# Reading a Nanobody Interface on the Antitoxin HicB

The chemical problem here is a mixed surface. The target is the antitoxin HicB from an unclassified Planctomycetota, and the sequence shown may be only one domain of it. Its binding site is mostly helical, with greasy side chains set among polar and charged ones. A binder has to cover the first without stranding the second.

Target sequence: MRIDVPEDIVVRAQANAAELRIALAVQLYADNRIDHTDACRLAGLNSTEMNRELVTRALSIQQYPPPTARAQSA

Starting binder, a nanobody: QVQLVESGGGVVQPGRSLRLSCAASGSIRRIHLMGWYRQAPGKQRELVASILPIINKINYADSVKGRFTISRDNSKNTMYLQMNSLKPEDTAVYYCYALVTLKDSSPIDDLKDYWGQGTQVTVSS

Co-folded model of the target and the binder:
Amino acid sequence: MRIDVPEDIVVRAQANAAELRIALAVQLYADNRIDHTDACRLAGLNSTEMNRELVTRALSIQQYPPPTARAQSA
Amino acid sequence: QVQLVESGGGVVQPGRSLRLSCAASGSIRRIHLMGWYRQAPGKQRELVASILPIINKINYADSVKGRFTISRDNSKNTMYLQMNSLKPEDTAVYYCYALVTLKDSSPIDDLKDYWGQGTQVTVSS
Repeated sequence: MRIDVPEDIVVRAQANAAELRIALAVQLYADNRIDHTDACRLAGLNSTEMNRELVTRALSIQQYPPPTARAQSA
Repeated sequence: QVQLVESGGGVVQPGRSLRLSCAASGSIRRIHLMGWYRQAPGKQRELVASILPIINKINYADSVKGRFTISRDNSKNTMYLQMNSLKPEDTAVYYCYALVTLKDSSPIDDLKDYWGQGTQVTVSS
């Protein structure tokens, strides 16, 4: 399976194929669509690297959440 | 500044159970992941199980699913691995692993990993 990404979007995101694979793996794993082993294979990371990436992305979201995803109660 | 201390290893017969513990101590702001790795002689260290509390995930290696259970004490920085139906293939040194942020780190989200010294598990008749 191949995924074509519009070139203008790739340029604006300043992303490469490896970074896109990691982002895809993280999202599918977080959504319970794939397990940890599949996430490692998709991202091209070993288990320790994958775990660090998962934690790093979770910390980034908690510290600087997107405005629409942020819960603002009390 | 952080120490991980494993305990509970030993020699057991096939089909028996062991429970490993890992206590984390030191200047910990938050534990973001705790896990168990194992290394058999002549093999690479492999992930056995992990807990990622921030995203509410638990992972197991395929070879241990249904036999091992990882858990953690909510009131302590302690993790457990209940190992049931042990097989000779489970023989290895088991290492505790953690990803943490430290109380006085700069930047505050600086993520550090730590390893325990390991505990031997031997499954033999």

Both chains are numbered sequentially as shown, so the nanobody numbers follow no antibody scheme. Everything below, structures and outcomes alike, is computed rather than measured, and experiments could disagree.

In the starting model, the binder's CDR1 and CDR3 lie over target N51, V55 and L59, while its CDR2 reaches target Y29, A30 and N32. Binder D113 forms a salt bridge with target R52. Each mutant below is compared with the running best, which at first is this starting design.

## 1. Y97->P

When Y97->P is introduced into the running best, predicted binding to the target declines. Y97 sits in CDR3 and only grazes target T48, so little direct contact is at stake. The mutant's pose is too uncertain to show what P97 does. Proline removes the aromatic ring and stiffens the backbone, which may disturb the loop. The starting design stays.

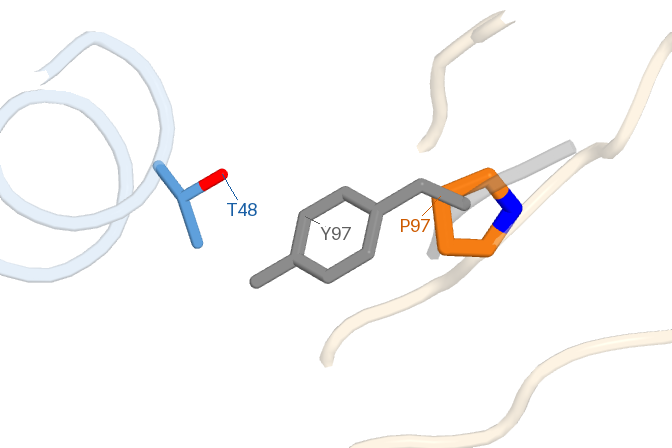
Close-up of Y97->P in the binder, with the old side chain in gray, the new one in orange and target residue T48 in blue. Here and below, any dashes link polar atoms that lie close in one sampled model; the text goes by what most predictions agree on, which may be fewer bonds.

## 2. K57->V/L99->W

If K57->V/L99->W is engineered into this binder, the target is expected to find it a looser partner. In CDR2, K57 hydrogen-bonds to target N32 and to the backbone of target Y29, and lies along Y29 and A30. In CDR3, L99 fills space against target N51, R52 and V55. Valine cannot make the lysine's side-chain hydrogen bonds, and tryptophan is much bulkier than leucine; either change could hurt, and this pair cannot separate them. No new contacts can be read reliably. The starting design is kept.

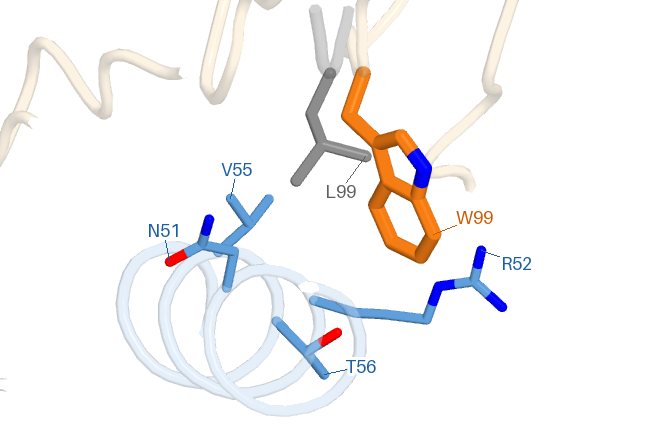
Close-up of L99->W in the binder, with target residues N51, R52, V55 and T56.

## 3. L99->S

Predicted binding verdict, L99->S in the binder: worsened. This substitution tests the CDR3 position alone. Leucine rests against target N51, R52 and V55; serine is smaller and polar, so it probably gives up greasy contact with V55. The model does not place S99 confidently, so that remains an inference. The running best is unchanged.

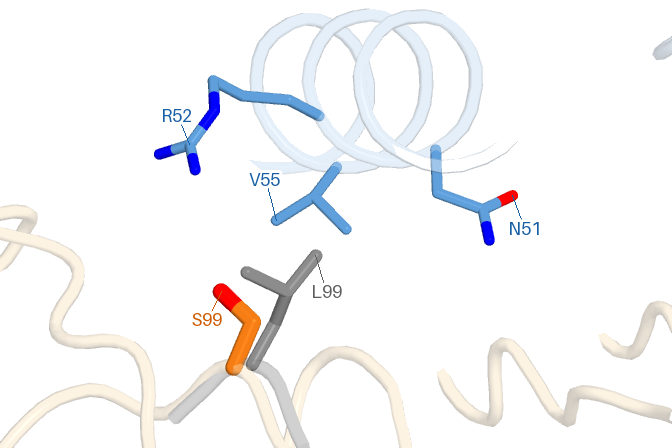
Close-up of L99->S in the binder, with target residues N51, R52 and V55.

## 4. L111->K/D113->G

When L111->K/D113->G is introduced into the running best, binding is predicted to decline. Both residues are in CDR3. L111 covers target V55, and its backbone hydrogen-bonds to target R52; D113 supplies the salt bridge to that same arginine. The mutant adds a positive charge near R52 and removes a negative one, a plausible electrostatic penalty. The two effects cannot be divided, and the new contacts are unresolved. The mutant is set aside.

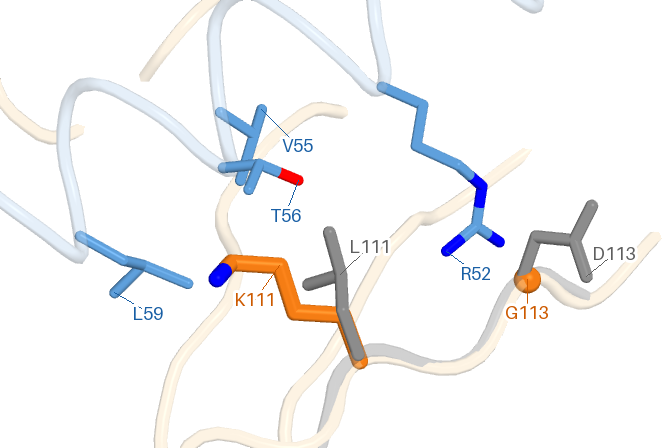
Close-up of L111->K/D113->G, laid onto the earlier design's pose, with target residues R52, V55, T56 and L59.

## 5. L111->R

If L111->R is engineered into this binder, the model expects the target to find it a looser partner. Here D113 remains in place, so the change at L111 is enough to cost predicted binding. Arginine swaps a greasy side chain beside target V55 for a charged one, close to the like-charged R52, and that is the likely trouble. Its actual placement is unclear. The starting design carries on.

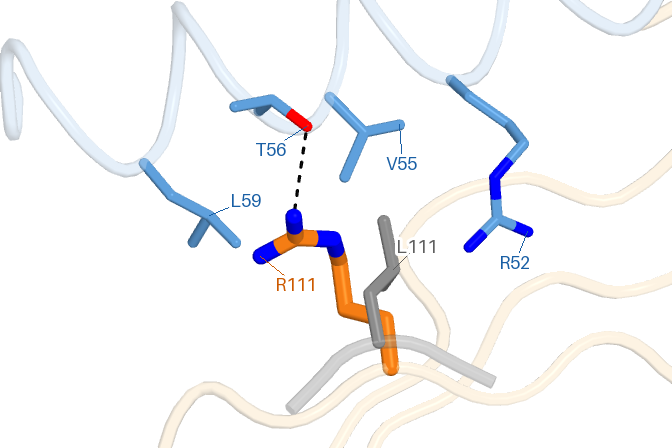
Close-up of L111->R in the binder, with target residues R52, V55, T56 and L59.

## 6. N59->M/Y97->R

Predicted binding verdict, N59->M/Y97->R in the binder: worsened. N59, in CDR2, hydrogen-bonds to target Y29 and touches Y29 and H36; Y97, in CDR3, makes only slight contact with target T48. Methionine cannot replace the asparagine's side-chain hydrogen bond, which may contribute. The share due to Y97->R is unknown, and neither new side chain has a dependable position. The running best stays as it was.

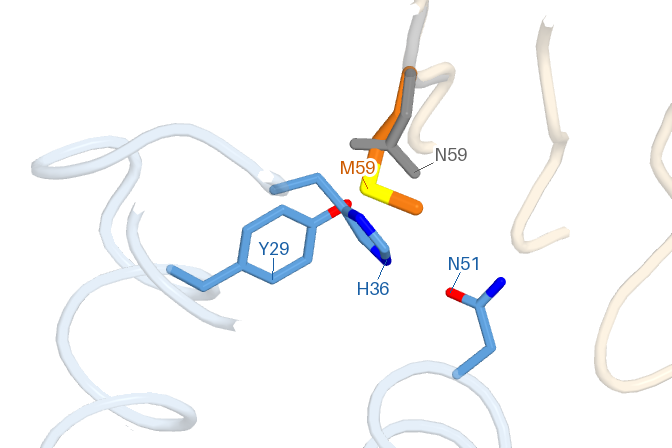
Close-up of N59->M, laid onto the earlier design's pose, with target residues Y29, H36 and N51.

## 7. I54->L

When I54->L is introduced into the running best, predicted binding to the target holds roughly steady. I54 belongs to CDR2 and lies against target A58 and Q62. Leucine is a similar size and equally greasy, so near-equivalence is reasonable, although L54's contacts cannot be read with confidence. With no clear gain, the substitution is not carried forward.

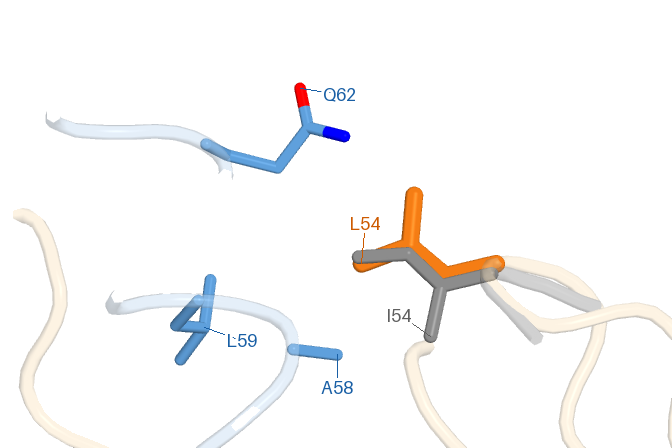
Close-up of I54->L in the binder, with target residues A58, L59 and Q62.

## 8. D113->Y

If D113->Y is engineered into this binder, the target is predicted to find it a looser partner. The aspartate in CDR3 pairs its negative charge with target R52. Tyrosine is neutral and cannot form that salt bridge, which probably explains the loss. Any substitute contacts from Y113 remain unresolved. The starting design is still the one to beat.

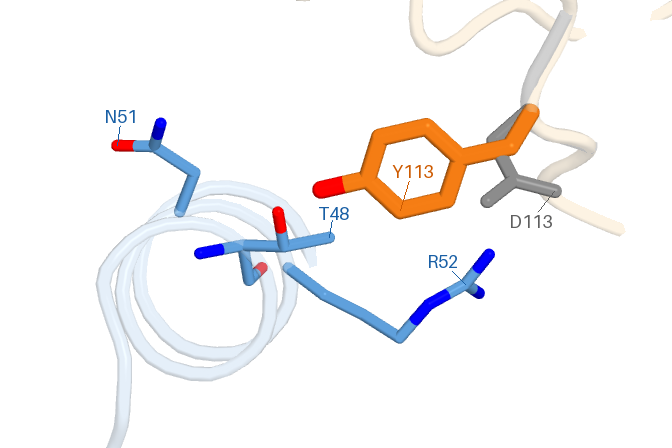
Close-up of D113->Y, laid onto the earlier design's pose, with target residues T48, N51 and R52.

## 9. P107->D/D109->Y

Predicted binding verdict, P107->D/D109->Y in the binder: greatly improved. Both positions are in CDR3. P107 has no steady contact with the target, and D107 reaches only the edge of target P67. D109 makes slight contact with target L59 and Q63, whereas Y109 lies against T56 and L59 and hydrogen-bonds to the backbone of S60.

Nearby, binder I54 and I108 now touch target L59, and Y37 rests on target S47. Tyrosine's mix of aromatic surface and polar hydroxyl plausibly suits this patch, but the pair was never split, so neither substitution can claim the gain. The double mutant becomes the running best.

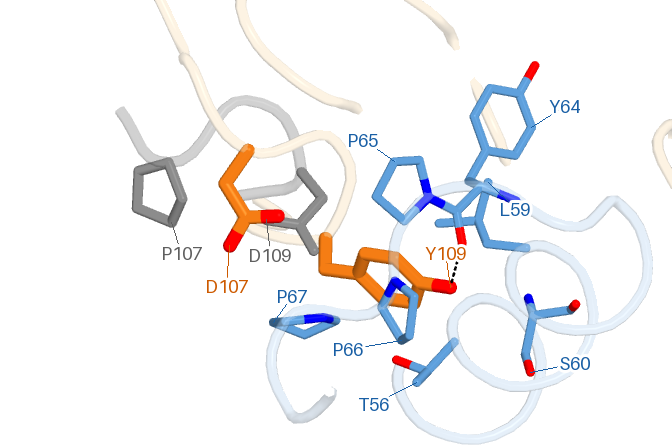
Close-up of P107->D/D109->Y, with the old binder laid onto the new pose and target residues T56, L59, S60, Y64, P65, P66 and P67.

## 10. H32->Y

When H32->Y is introduced into the running best, binding to the target is predicted to decline. Binder H32, in CDR1, touches target V55 and L59, and Y32 touches the same two residues. Elsewhere, I108 loses contact with target L59 and W115 with T48, while Y37 exchanges a hydrogen bond to N51 for one to T48 and L47 gains contact with S47. These mixed shifts do not clearly explain the result. H32 is retained.

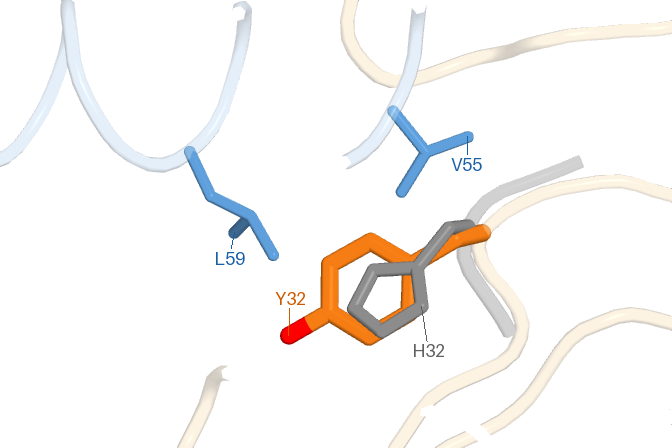
Close-up of H32->Y in the binder, with target residues V55 and L59.

## 11. L111->R

If L111->R is engineered into this binder, now carrying D107 and Y109, the target is expected to find it a far looser partner. L111 still offers greasy contact to target V55 and a backbone hydrogen bond to R52. Introducing positive charge beside R52 again looks unfavorable, though the mutant's own contacts are not resolved. The running best keeps its leucine.

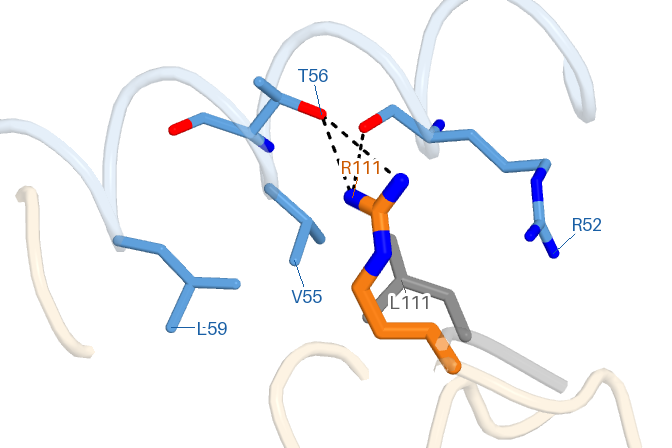
Close-up of L111->R in the binder, with target residues R52, V55, T56 and L59.

## 12. L33->F

Predicted binding verdict, L33->F in the binder: improved. L33, in CDR1, lies against target N51 and V55; F33 keeps N51 but loses V55 in this model. Binder L52 now covers V55, and Y97 settles against N51. N59 trades its hydrogen bond to Y29 for one to the backbone of H36. The larger aromatic ring may favor this rearranged packing. F33 joins the running best.

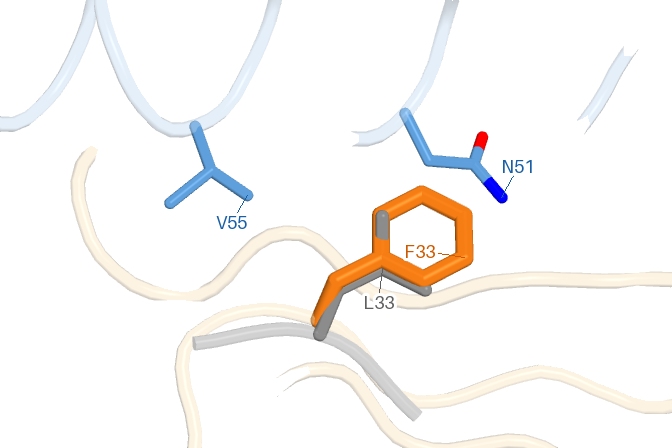
Close-up of L33->F in the binder, with target residues N51 and V55.

## 13. I54->W/N59->M

When I54->W/N59->M is introduced into the running best, predicted binding to the target declines. Both residues are in CDR2. I54 touches target A58 and L59, but W54 touches Q62 instead. M59 still lies against Y29 and H36, without N59's hydrogen bond to the H36 backbone. Binder L52 also loses V55. Less greasy contact and a missing hydrogen bond both fit the decline, but their shares are unknown. The mutant is dropped.

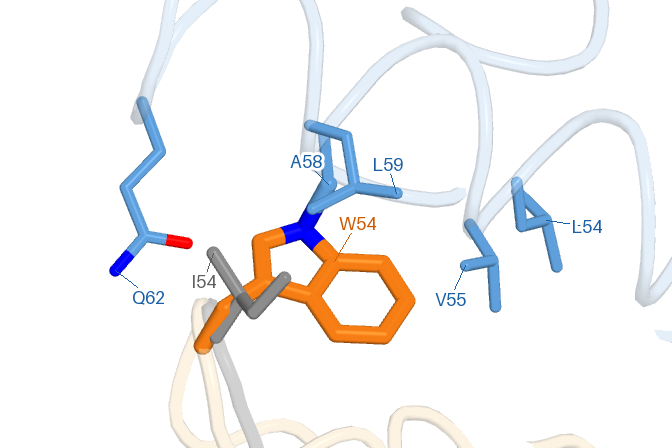
Close-up of I54->W in the binder, with target residues L54, V55, A58, L59 and Q62.

## 14. L52->R

If L52->R is engineered into this binder, the target is predicted to find it a far looser partner. L52, in CDR2, rests on target V55. Arginine places a charge where a greasy side chain had been, likely at a cost in lost packing and buried charge. The model gives no trustworthy view of R52 in the binder. L52 remains.

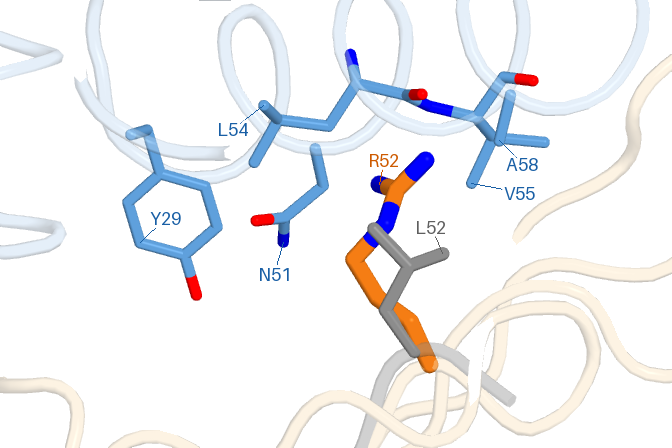
Close-up of L52->R, laid onto the earlier design's pose, with target residues Y29, N51, L54, V55 and A58.

## 15. D113->Y

Predicted binding verdict, D113->Y in the binder: much worse. In the current background, D113 still forms its CDR3 salt bridge with target R52. Neutral tyrosine cannot do so, and the lost charge pairing is again the simplest explanation. No reliable new contacts emerge for Y113. The aspartate stays in the running best.

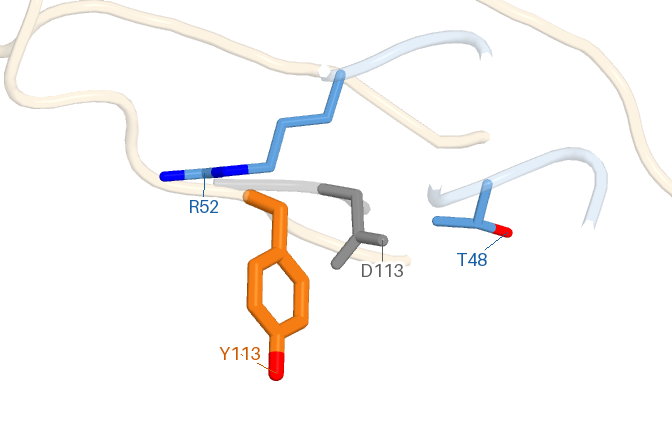
Close-up of D113->Y in the binder, with target residues T48 and R52.

## 16. R30->E

When R30->E is introduced into the running best, predicted binding to the target stays about the same. R30, in CDR1, hydrogen-bonds to target Q62; E30 has no steady contact with the target. That hydrogen bond therefore seems to contribute little overall. The substitution is not carried forward.

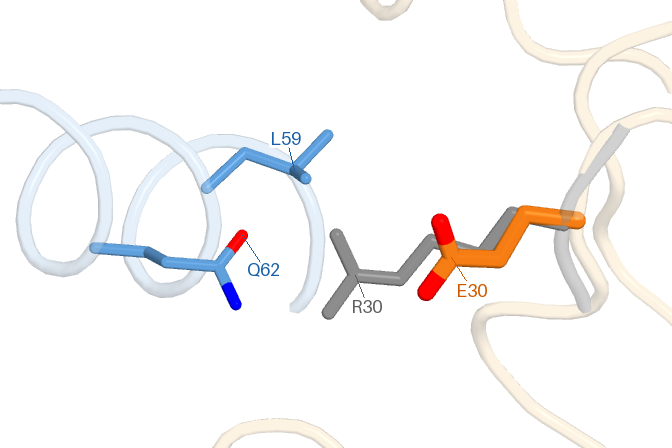
Close-up of R30->E in the binder, with target residues L59 and Q62.

## 17. K57->L

If K57->L is engineered into this binder, the target is expected to find it a tighter partner. K57, in CDR2, hydrogen-bonds to target N32 and the backbone of Y29, and touches Y29. L57 gives up those hydrogen bonds but lies against Y29 and A30.

Neighboring binder residues take over some polar contacts: S50 hydrogen-bonds to Y29, N59 to N32, and the backbone of I58 to N32. In exchange, L52 loses V55 and N59 loses the H36 backbone. Greasy contact at position 57, with polar partners beside it, may be the better arrangement. This mutant becomes the running best.

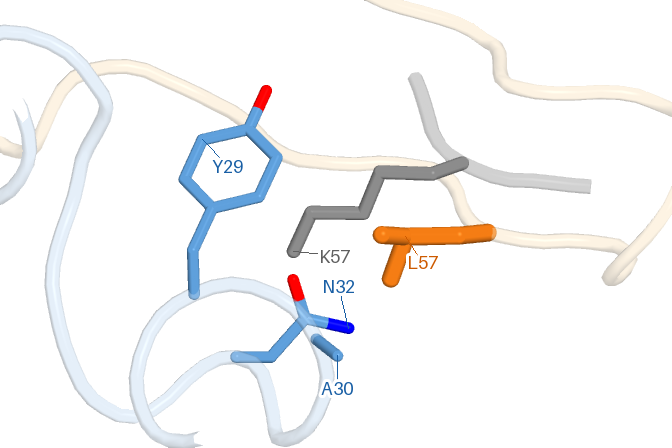
Close-up of K57->L in the binder, with target residues Y29, A30 and N32.

## The final design

The overall best is this last mutant, carrying L33->F, K57->L, P107->D and D109->Y. It is predicted to bind far better than the starting design, and its modelled interface is confident.

Final binder: QVQLVESGGGVVQPGRSLRLSCAASGSIRRIHFMGWYRQAPGKQRELVASILPIINLINYADSVKGRFTISRDNSKNTMYLQMNSLKPEDTAVYYCYALVTLKDSSDIYDLKDYWGQGTQVTVSS

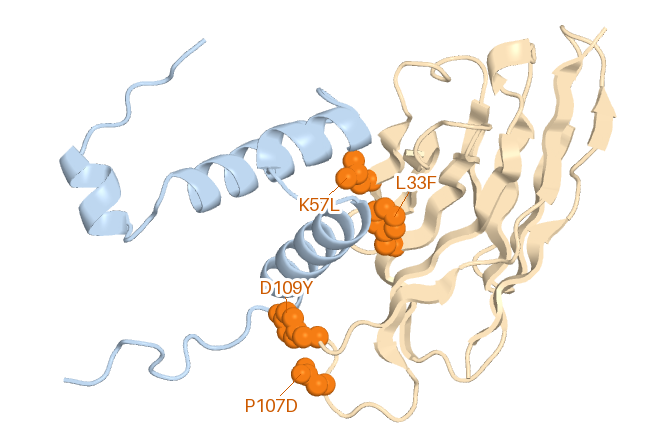
The whole final complex, with the target in pale blue, the binder in pale orange and the side chains that differ from the start as orange spheres.

## What this target wants from a binder

The predictions favor a greasy core against target V55 and its neighbors. Binder L99 and L111 belong there: serine at 99 and arginine at 111 both cost predicted binding. L52 also needs to stay greasy, since arginine there is heavily penalized. At 33, phenylalanine is preferred to leucine; at 32, histidine is preferred to tyrosine, for reasons the contacts leave open.

Target R52 calls for a negative partner. D113 provides it, and tyrosine fails there in both backgrounds tried. Adding positive charge nearby, as at position 111, is best avoided.

Around target L59 and S60, Y109 offers both aromatic contact and a hydrogen bond, though its benefit is tied to D107. Nearby, position 54 tolerates isoleucine or leucine; tryptophan was tried only alongside N59->M, so its own effect is unclear.

At the Y29, A30 and N32 edge, leucine at 57 is favored over lysine when S50, I58 and N59 meet the polar groups. Valine at 57 was tried only with L99->W and remains unjudged. Keeping N59 is prudent, but methionine there always came with another substitution. Y97 should not become proline, while arginine there was never isolated. Position 30 appears permissive.

One concern is untested: binder D62 sits near target D35 and D38, where like charges may repel. Throughout, the predictions favor matching greasy with greasy and charge with opposite charge, while leaving polar target groups a partner.